The target was a TonB family protein from Sandarakinorhabdus.

Target sequence: MKRAALLLMTPALIAANLSAAPQSAPIPPQPKKVVLDADAYPEAARDAGVEGDIAFDLDIDAQGMVTGCKVTKGADQPSGLAADACTLAKINWRFLPARDEAGKKVPGTVHYALAFRISGRCPPPDGQTVCVFL

Starting minibinder: MKVRIELPEGKAYIIDIKPDVKEATYEYEGYRIVMRRFISKKGRPRAEFRVYDKNGKQLSIMIVAIRDDQ

Predicted complex (target, then binder):
Amino acid sequence: MKRAALLLMTPALIAANLSAAPQSAPIPPQPKKVVLDADAYPEAARDAGVEGDIAFDLDIDAQGMVTGCKVTKGADQPSGLAADACTLAKINWRFLPARDEAGKKVPGTVHYALAFRISGRCPPPDGQTVCVFL
Amino acid sequence: MKVRIELPEGKAYIIDIKPDVKEATYEYEGYRIVMRRFISKKGRPRAEFRVYDKNGKQLSIMIVAIRDDQ
């Protein structure tokens, strides 16, 4: 009688040893270089005594560059205040990128308020506030 | 020239900008306020104020016109 040894190769289910990644809260984009053009008050608005309040959202890529700007309040402001704000941010502003819970750089969004004043007061800072007071 | 700097929670700080001071830092209730004076690209005298919280987070930027008699 011949004995055949049967080697049964069963596929092993490899349970991945998943260590929990360090738990950290996601971090939104942070200002790195937020500069205001000191002549940003449009001349027609300044000469007419026109004040304004603009709100806009910036899209920030994983390198900290502004890739989009959407006016969320004040698009109907006269003298192009809203369009000039977005143009300024896209050209001149720089951010530390957002980070996910693992600390990886990811795209993100940041909200900004911009005020133009000749009299009265700038709004109180509520994070991310920029005011030009002439 | 006196400038009112708005702070969180309805607080404010009054800074008297002296003509010969081009840069200064002020501390008030855990906020840090950094001022610099400069001439803009269009030749206009300006002061810039940056407000930081105690963790160094920038809260606001304010640009103010400087006038000769103020």
């Amino acid at each position: 009688m011949k004995r055949a040894a049967l080697l049964l190769m069963t596929p092993a289910l490899i349970a991945a040893n998943l260590s929990a990644a360090p738990q950290s809260a996601p971090i939104p984009p942070q200002p790195k270089k937020v500069v205001l053009d000191a002549d940003a008050y449009p001349e027609a608005a300044r000469d007419a005594g026109v004040e304004g309040d603009i709100a806009f959202d910036l899209d920030i890529d994983a390198q900290g560059m502004v890739t989009g700007c959407k006016v969320t309040k004040g698009a109907d402001q006269p003298s192009g205040l809203a369009a000039d704000a977005c143009t300024l941010a896209k050209i001149n502003w720089r951010f530390l990128p957002a980070r996910d819970e693992a600390g990886k750089k990811v795209p993100g969004t940041v909200h900004y308020a911009l005020a133009f004043r000749i009299s009265g007061r700038c709004p109180p800072p509520d994070g991310q506030t920029v005011c030009v007071f002439l | 020239m006196k400038v009112r700097i708005e702070l969180p929670e309805g607080k404010a700080y009054i800074i008297d900008i002296k003509p010969d001071v081009k840069e200064a830092t002020y501390e008030y209730e855990g906020y840090r306020i950094v001022m610099r004076r400069f001439i803009s690209k269009k030749g206009r005298p300006r002061a810039e104020f940056r407000v930081y919280d105690k963790n160094g987070k920038q809260l606001s930027i304010m640009i103010v016109a400087i006038r000769d008699d103020q």

All structures and binding effects here, however plausible, were computed rather than measured.

The first trial put isoleucine in place of the binder's Glu6 and methionine in place of its Leu59. The predicted effect on binding, judged against the starting design, was a large reduction. Glu6, on the first strand, had rested against target Cys122, while Leu59, on the sixth, had hydrogen-bonded backbone to backbone with target Thr129. The variant could not be placed reliably on the target, and neither replacement was kept.

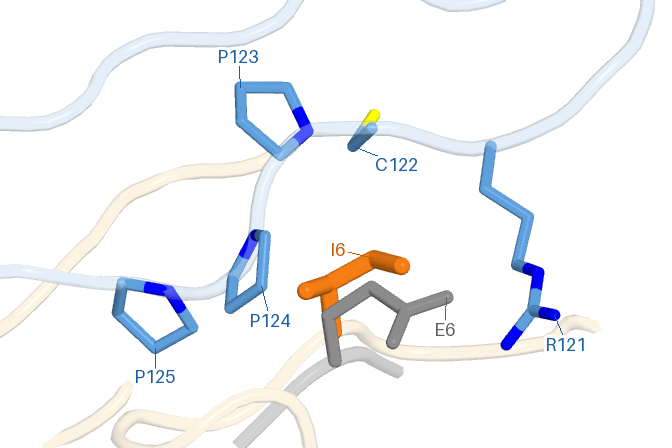
Isoleucine (orange) in place of Glu6 (gray), overlaid on the earlier pose, with target Arg121 to Pro125 in blue. Only one of the repeated predictions is pictured each time, with dashes for its possible hydrogen bonds; the description keeps to bonds found in a majority of the models.

Next came valine in place of Glu6 and histidine in place of the binder's Arg46. In terms of modelled binding, this was a long step backward, with no dependable bound structure. The arginine, on the fifth strand, had hydrogen-bonded to the backbone of target Ala38. Histidine may have lacked the reach, but its effect could not be separated from the change beside target Cys122.

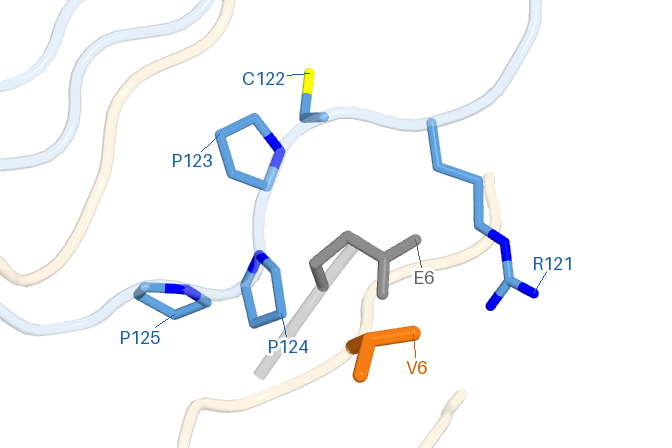
Valine in place of Glu6, overlaid on the earlier pose, with target Arg121 to Pro125.

The third trial set glutamate in place of Gln58, plus tyrosine in place of Met62, against the starting design, and the predicted advantage went heavily to the start. Gln58, in a loop, had only grazed target Val34, whereas Met62, on the sixth strand, had nestled against target Cys122 and Phe133. No convincing complex emerged, and this pair alone could not show which replacement mattered.

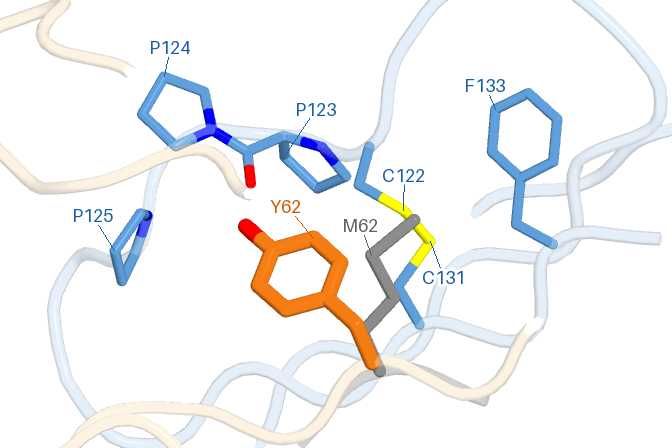
Tyrosine in place of Met62, overlaid on the earlier pose, with target Cys122 to Pro125, Cys131 and Phe133.

Carrying aspartate in place of Met62 and isoleucine in place of Ala65, the binder was expected to be far weaker. Ala65 had paired with the backbone of target Phe133 and touched target Leu134. The new contacts were uncertain, but a charge against nonpolar side chains could have been costly, as could extra bulk at position 65.

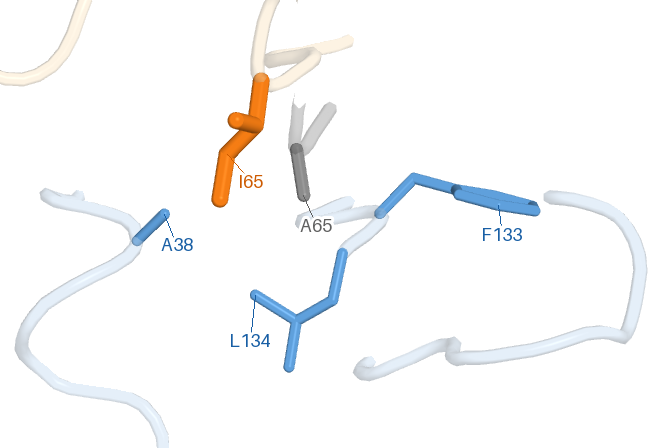
Isoleucine in place of Ala65, with target Ala38, Phe133 and Leu134.

By the model's reckoning, the variant with glutamate in place of Arg4 was a weaker binder than the start. This first-strand arginine had lain against target Arg121, positive beside positive, and glutamate turned that into a salt bridge. Binder Ser60 also shifted from target Thr129 to Pro125. The charge pairing looked attractive, so the contacts did not readily explain the loss.

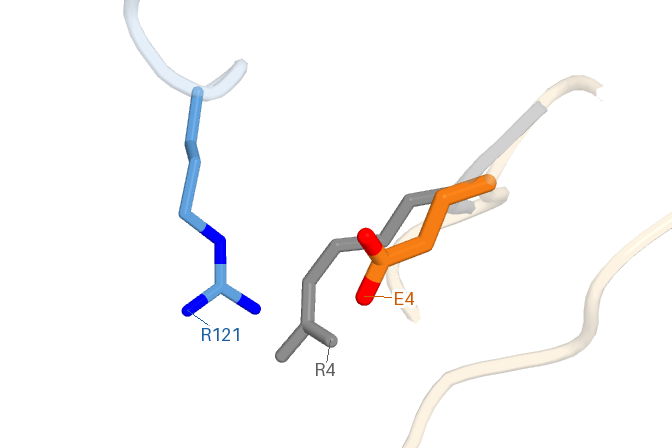
Glutamate in place of Arg4, with target Arg121.

The sixth trial used lysine in place of both Glu6 and the binder's Arg46. The computed effect on binding was a reduction, and the binder's placement was unresolved. Lysine at 6 reversed a charge near target Arg121. At 46 it preserved the charge but removed the guanidinium group, which may have mattered for bonding to target Ala38.

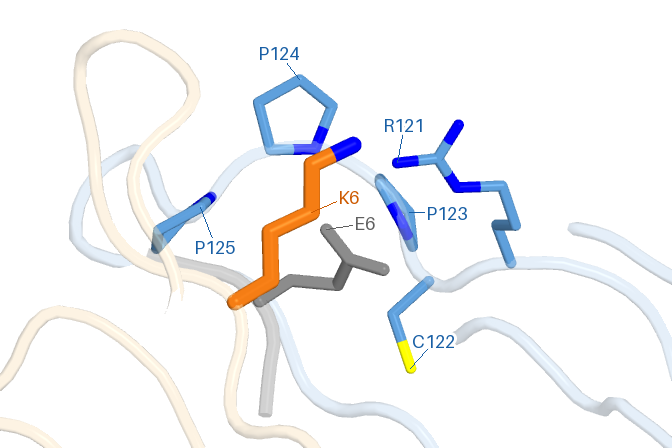
Lysine in place of Glu6, with target Arg121 to Pro125.

In terms of predicted binding, valine in place of Ile63 was neither a gain nor a loss, so the starting design stayed. Either residue at this sixth-strand position contacted target Leu36 and Ala38 and paired with the backbone of target Cys131 and Phe133. Isoleucine's extra carbon apparently added little.

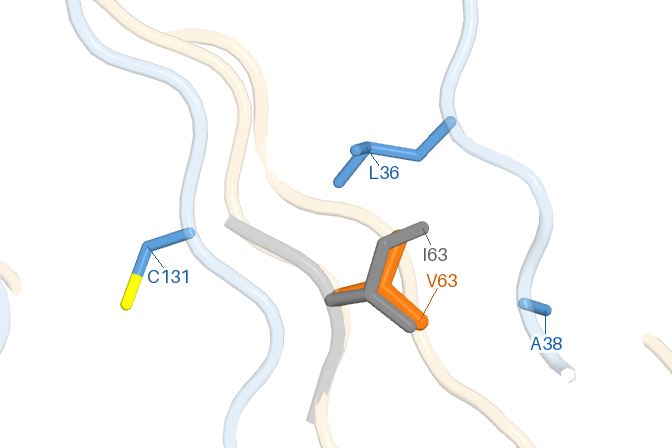
Valine in place of Ile63, with target Leu36, Ala38 and Cys131.

The eighth trial matched tyrosine in place of Met62, plus valine in place of Ile63, against the start, and the modelled advantage went to the variant. Tyrosine lay against target Cys122 and Cys131, where methionine had met Cys122 and Phe133. Valine preserved isoleucine's contacts, and binder Glu6 left target Cys122. Since valine alone had been neutral, the broad ring against the cysteines was the likelier source of the gain, though it may have needed valine beside it. Both replacements were carried forward.

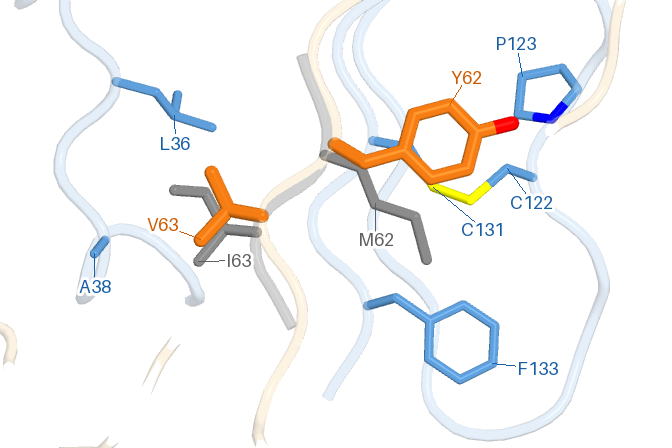
Tyrosine in place of Met62 and valine in place of Ile63, with target Leu36, Ala38, Cys122, Pro123, Cys131 and Phe133.

With asparagine in place of Arg4 and phenylalanine in place of Tyr62, the binder was predicted to be much weaker than the best design so far. It had no trustworthy position on the target. Phenylalanine retained the ring that had met the target's cysteines, so the missing hydroxyl, the change near target Arg121, or both could have been responsible.

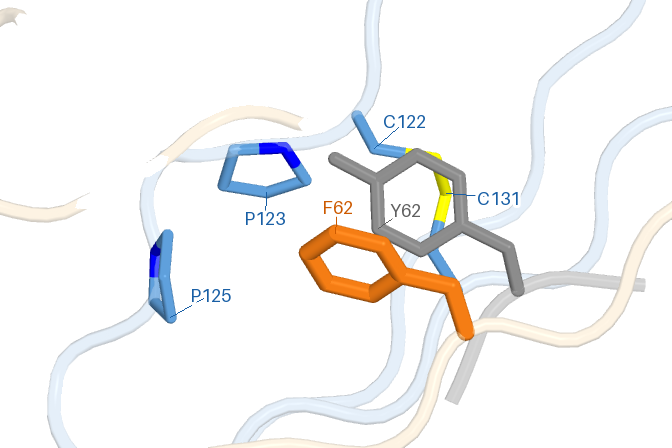
Phenylalanine in place of Tyr62, with target Cys122, Pro123, Pro125 and Cys131.

The model rated the variant with leucine in place of Glu6 a far weaker binder than the best design so far. Glu6 had by then been resting on target Pro123, and leucine gave no reliable complex. This trial isolated position 6 and agreed with the earlier paired replacements there. An acidic side chain may have suited the neighborhood of target Arg121 better than a greasy or basic one.

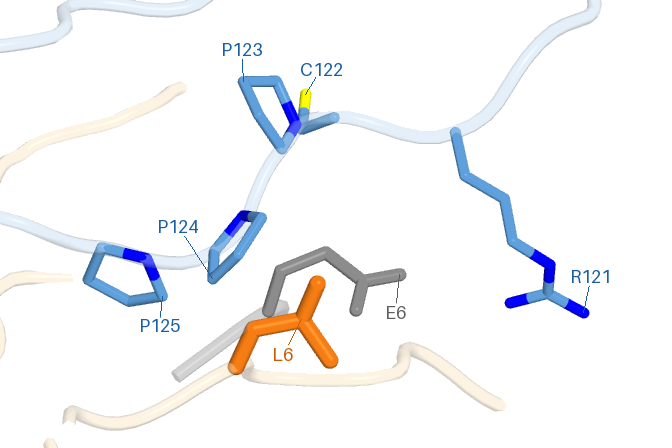
Leucine in place of Glu6, with target Arg121 to Pro125.

The eleventh trial put phenylalanine in place of Leu7, also on the first strand. Its predicted effect was a reduction in binding. Leucine had only brushed target Pro124 and Pro125, whereas the ring settled onto Pro125. Binder Val51 also reached that proline, and binder Glu6 traded target Pro123 for a salt bridge with Arg121. However, binder Pro8 lost target Pro125 and binder Ser60 lost target Thr129, so the rearrangement seemingly cost more than it supplied.

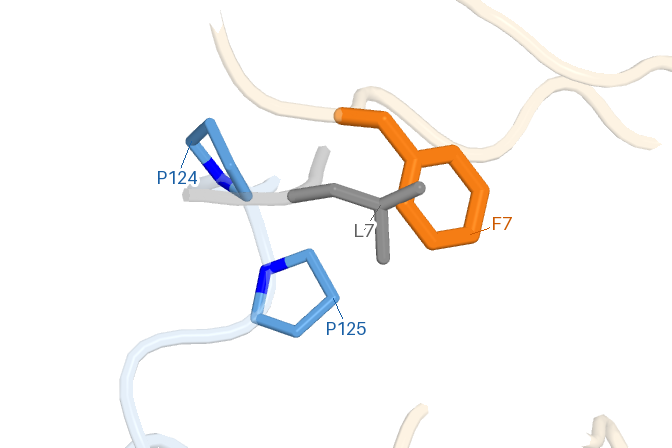
Phenylalanine in place of Leu7, with target Pro124 and Pro125.

In terms of computed binding, methionine in place of Ile61 with glutamate in place of Val64 was a major step backward. Ile61 had sat against target Val34 and Val130 and paired with the backbone of Thr129 and Cys131. Methionine reached target Val35 and Leu36 instead and lost the pairing with Thr129, while glutamate pressed on target Phe133, which valine had hardly met. Both replacements removed beta-branched residues, which favor strands, and this may have loosened the sixth strand.

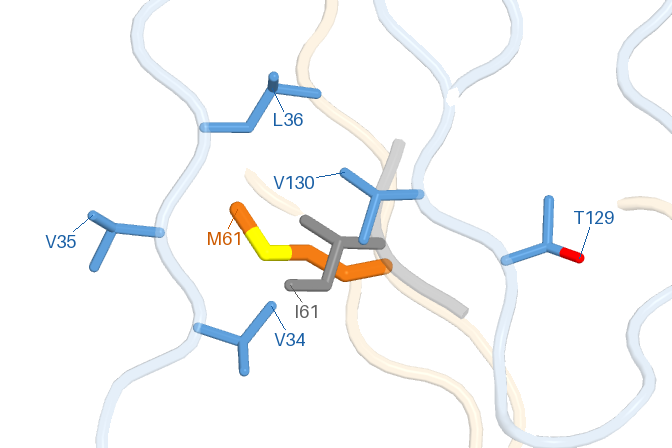
Methionine in place of Ile61, with target Val34, Val35, Leu36, Thr129 and Val130.

When isoleucine in place of Tyr62 was compared with the best design so far, the predicted advantage lay overwhelmingly with the existing design. The variant's binding geometry was uncertain. A short, branched side chain presumably could not cover target Cys122 and its neighbors as tyrosine, or even the flexible methionine, had done.

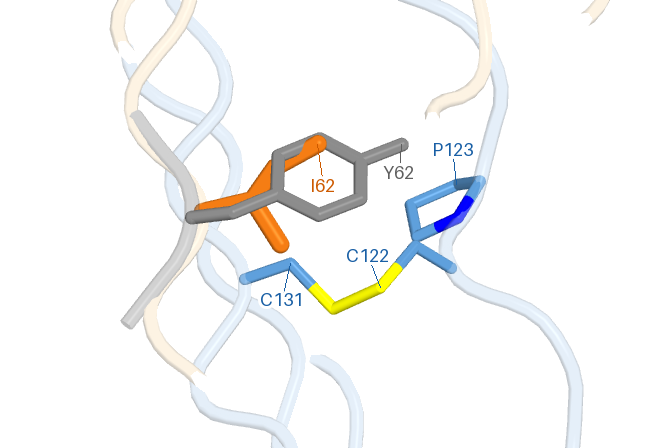
Isoleucine in place of Tyr62, overlaid on the earlier pose, with target Cys122, Pro123 and Cys131.

Carrying glutamate in place of Val21, the binder was expected to be stronger than the best design so far. Neither residue at this loop position made lasting contact with the target, so the interface offered no explanation. An indirect effect on the binder's fold or overall charge was possible. The replacement was kept.

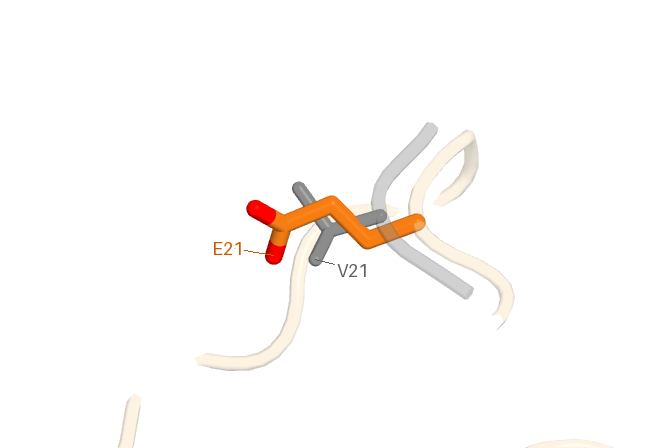
Glutamate in place of Val21, with no target residue near enough to draw.

By the model's estimate, glutamate in place of Gln58 made a far weaker binder than the best design so far. Gln58 had been touching target Pro31 and hydrogen-bonding through its backbone to target Gln128, and the variant could not be positioned with confidence. As the side chains are similar in size, the new charge or the lost amide was the likely cause. This replacement may therefore also have spoiled the third trial.

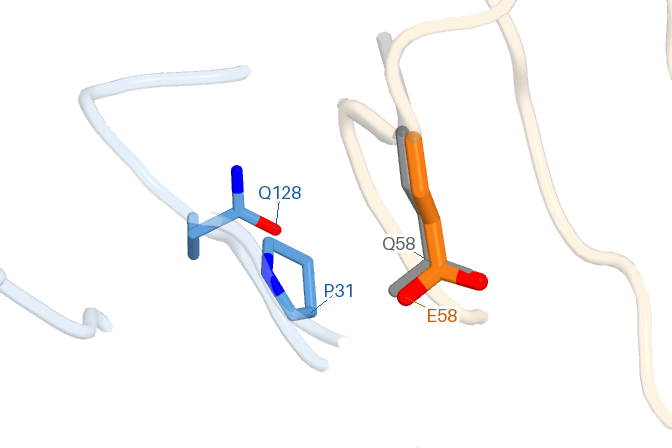
Glutamate in place of Gln58, overlaid on the earlier pose, with target Pro31 and Gln128.

The sixteenth trial put tyrosine in place of Arg46 and isoleucine in place of Glu48, both on the binder's fifth strand. The predicted effect on binding was a large improvement, and both were kept. Where arginine had bonded to the backbone of target Ala38, tyrosine lay against Asp37 and Ala38. Glu48 had made no persistent contact, and isoleucine lightly touched target Val35 and Leu36.

Elsewhere, binder Ser40 met target Asp37, binder Arg44 met target Arg46, and binder Leu59 paired with the backbone of target Asp126. Binder Glu6 left target Pro123 and Pro124, and binder Phe38 left target Ala38. Uncharged side chains plausibly suited this partly hydrophobic stretch better, but neither replacement was tested alone.

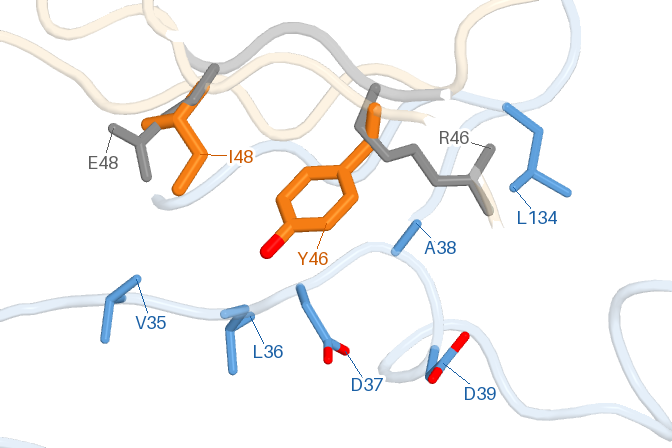
Tyrosine in place of binder Arg46 and isoleucine in place of Glu48, with target Val35 to Asp39 and Leu134.

That variant was the best design overall, carrying Glu21, Tyr46, Ile48, Tyr62 and Val63. Its interface was modelled with confidence, and it was predicted to bind far better than the start.

Final sequence: MKVRIELPEGKAYIIDIKPDEKEATYEYEGYRIVMRRFISKKGRPYAIFRVYDKNGKQLSIYVVAIRDDQ

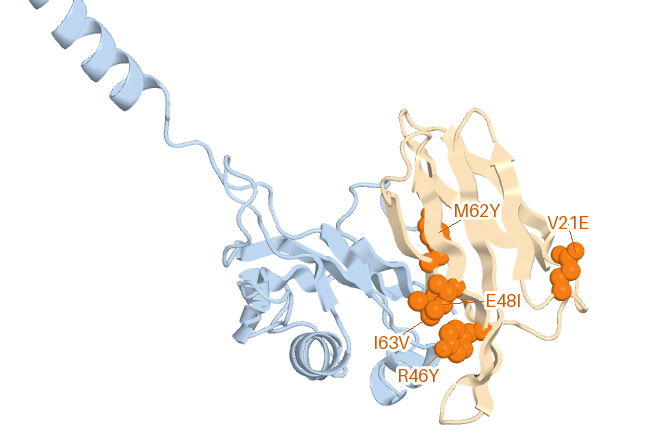
The whole final complex, with the target pale blue, the binder pale orange and the changed side chains as orange spheres.

The predictions favored a binder whose sixth strand, from Leu59 to Ala65, paired backbone to backbone with the target's C-terminal segment. Along it they favored isoleucine at 61 against target Val34 and Val130, tyrosine at 62 against target Cys122, and valine or isoleucine at 63 against target Leu36. Beside that strand, they preferred the aromatic and aliphatic pair at 46 and 48 to the original charges. Polar contacts, never varied directly, completed the interface: binder Ser40, Lys42 and Arg44 engaged the acidic patch of target Asp39 and Glu43, and binder Arg50 held the backbone of target Val34. Away from the interface, glutamate was preferred to valine at 21.

The predictions also favored retaining the binder's Arg4, Glu6, Leu7 and Gln58. They argued against a hydrophobic residue at 6, an acid at 4 or 58, phenylalanine at 7 and isoleucine at 62. On evidence from paired replacements only, they also discouraged aspartate at 62 and giving up the beta-branched residues at 61 and 64. An added salt bridge to target Arg121 was not enough, since both variants that gained one were predicted to bind less well.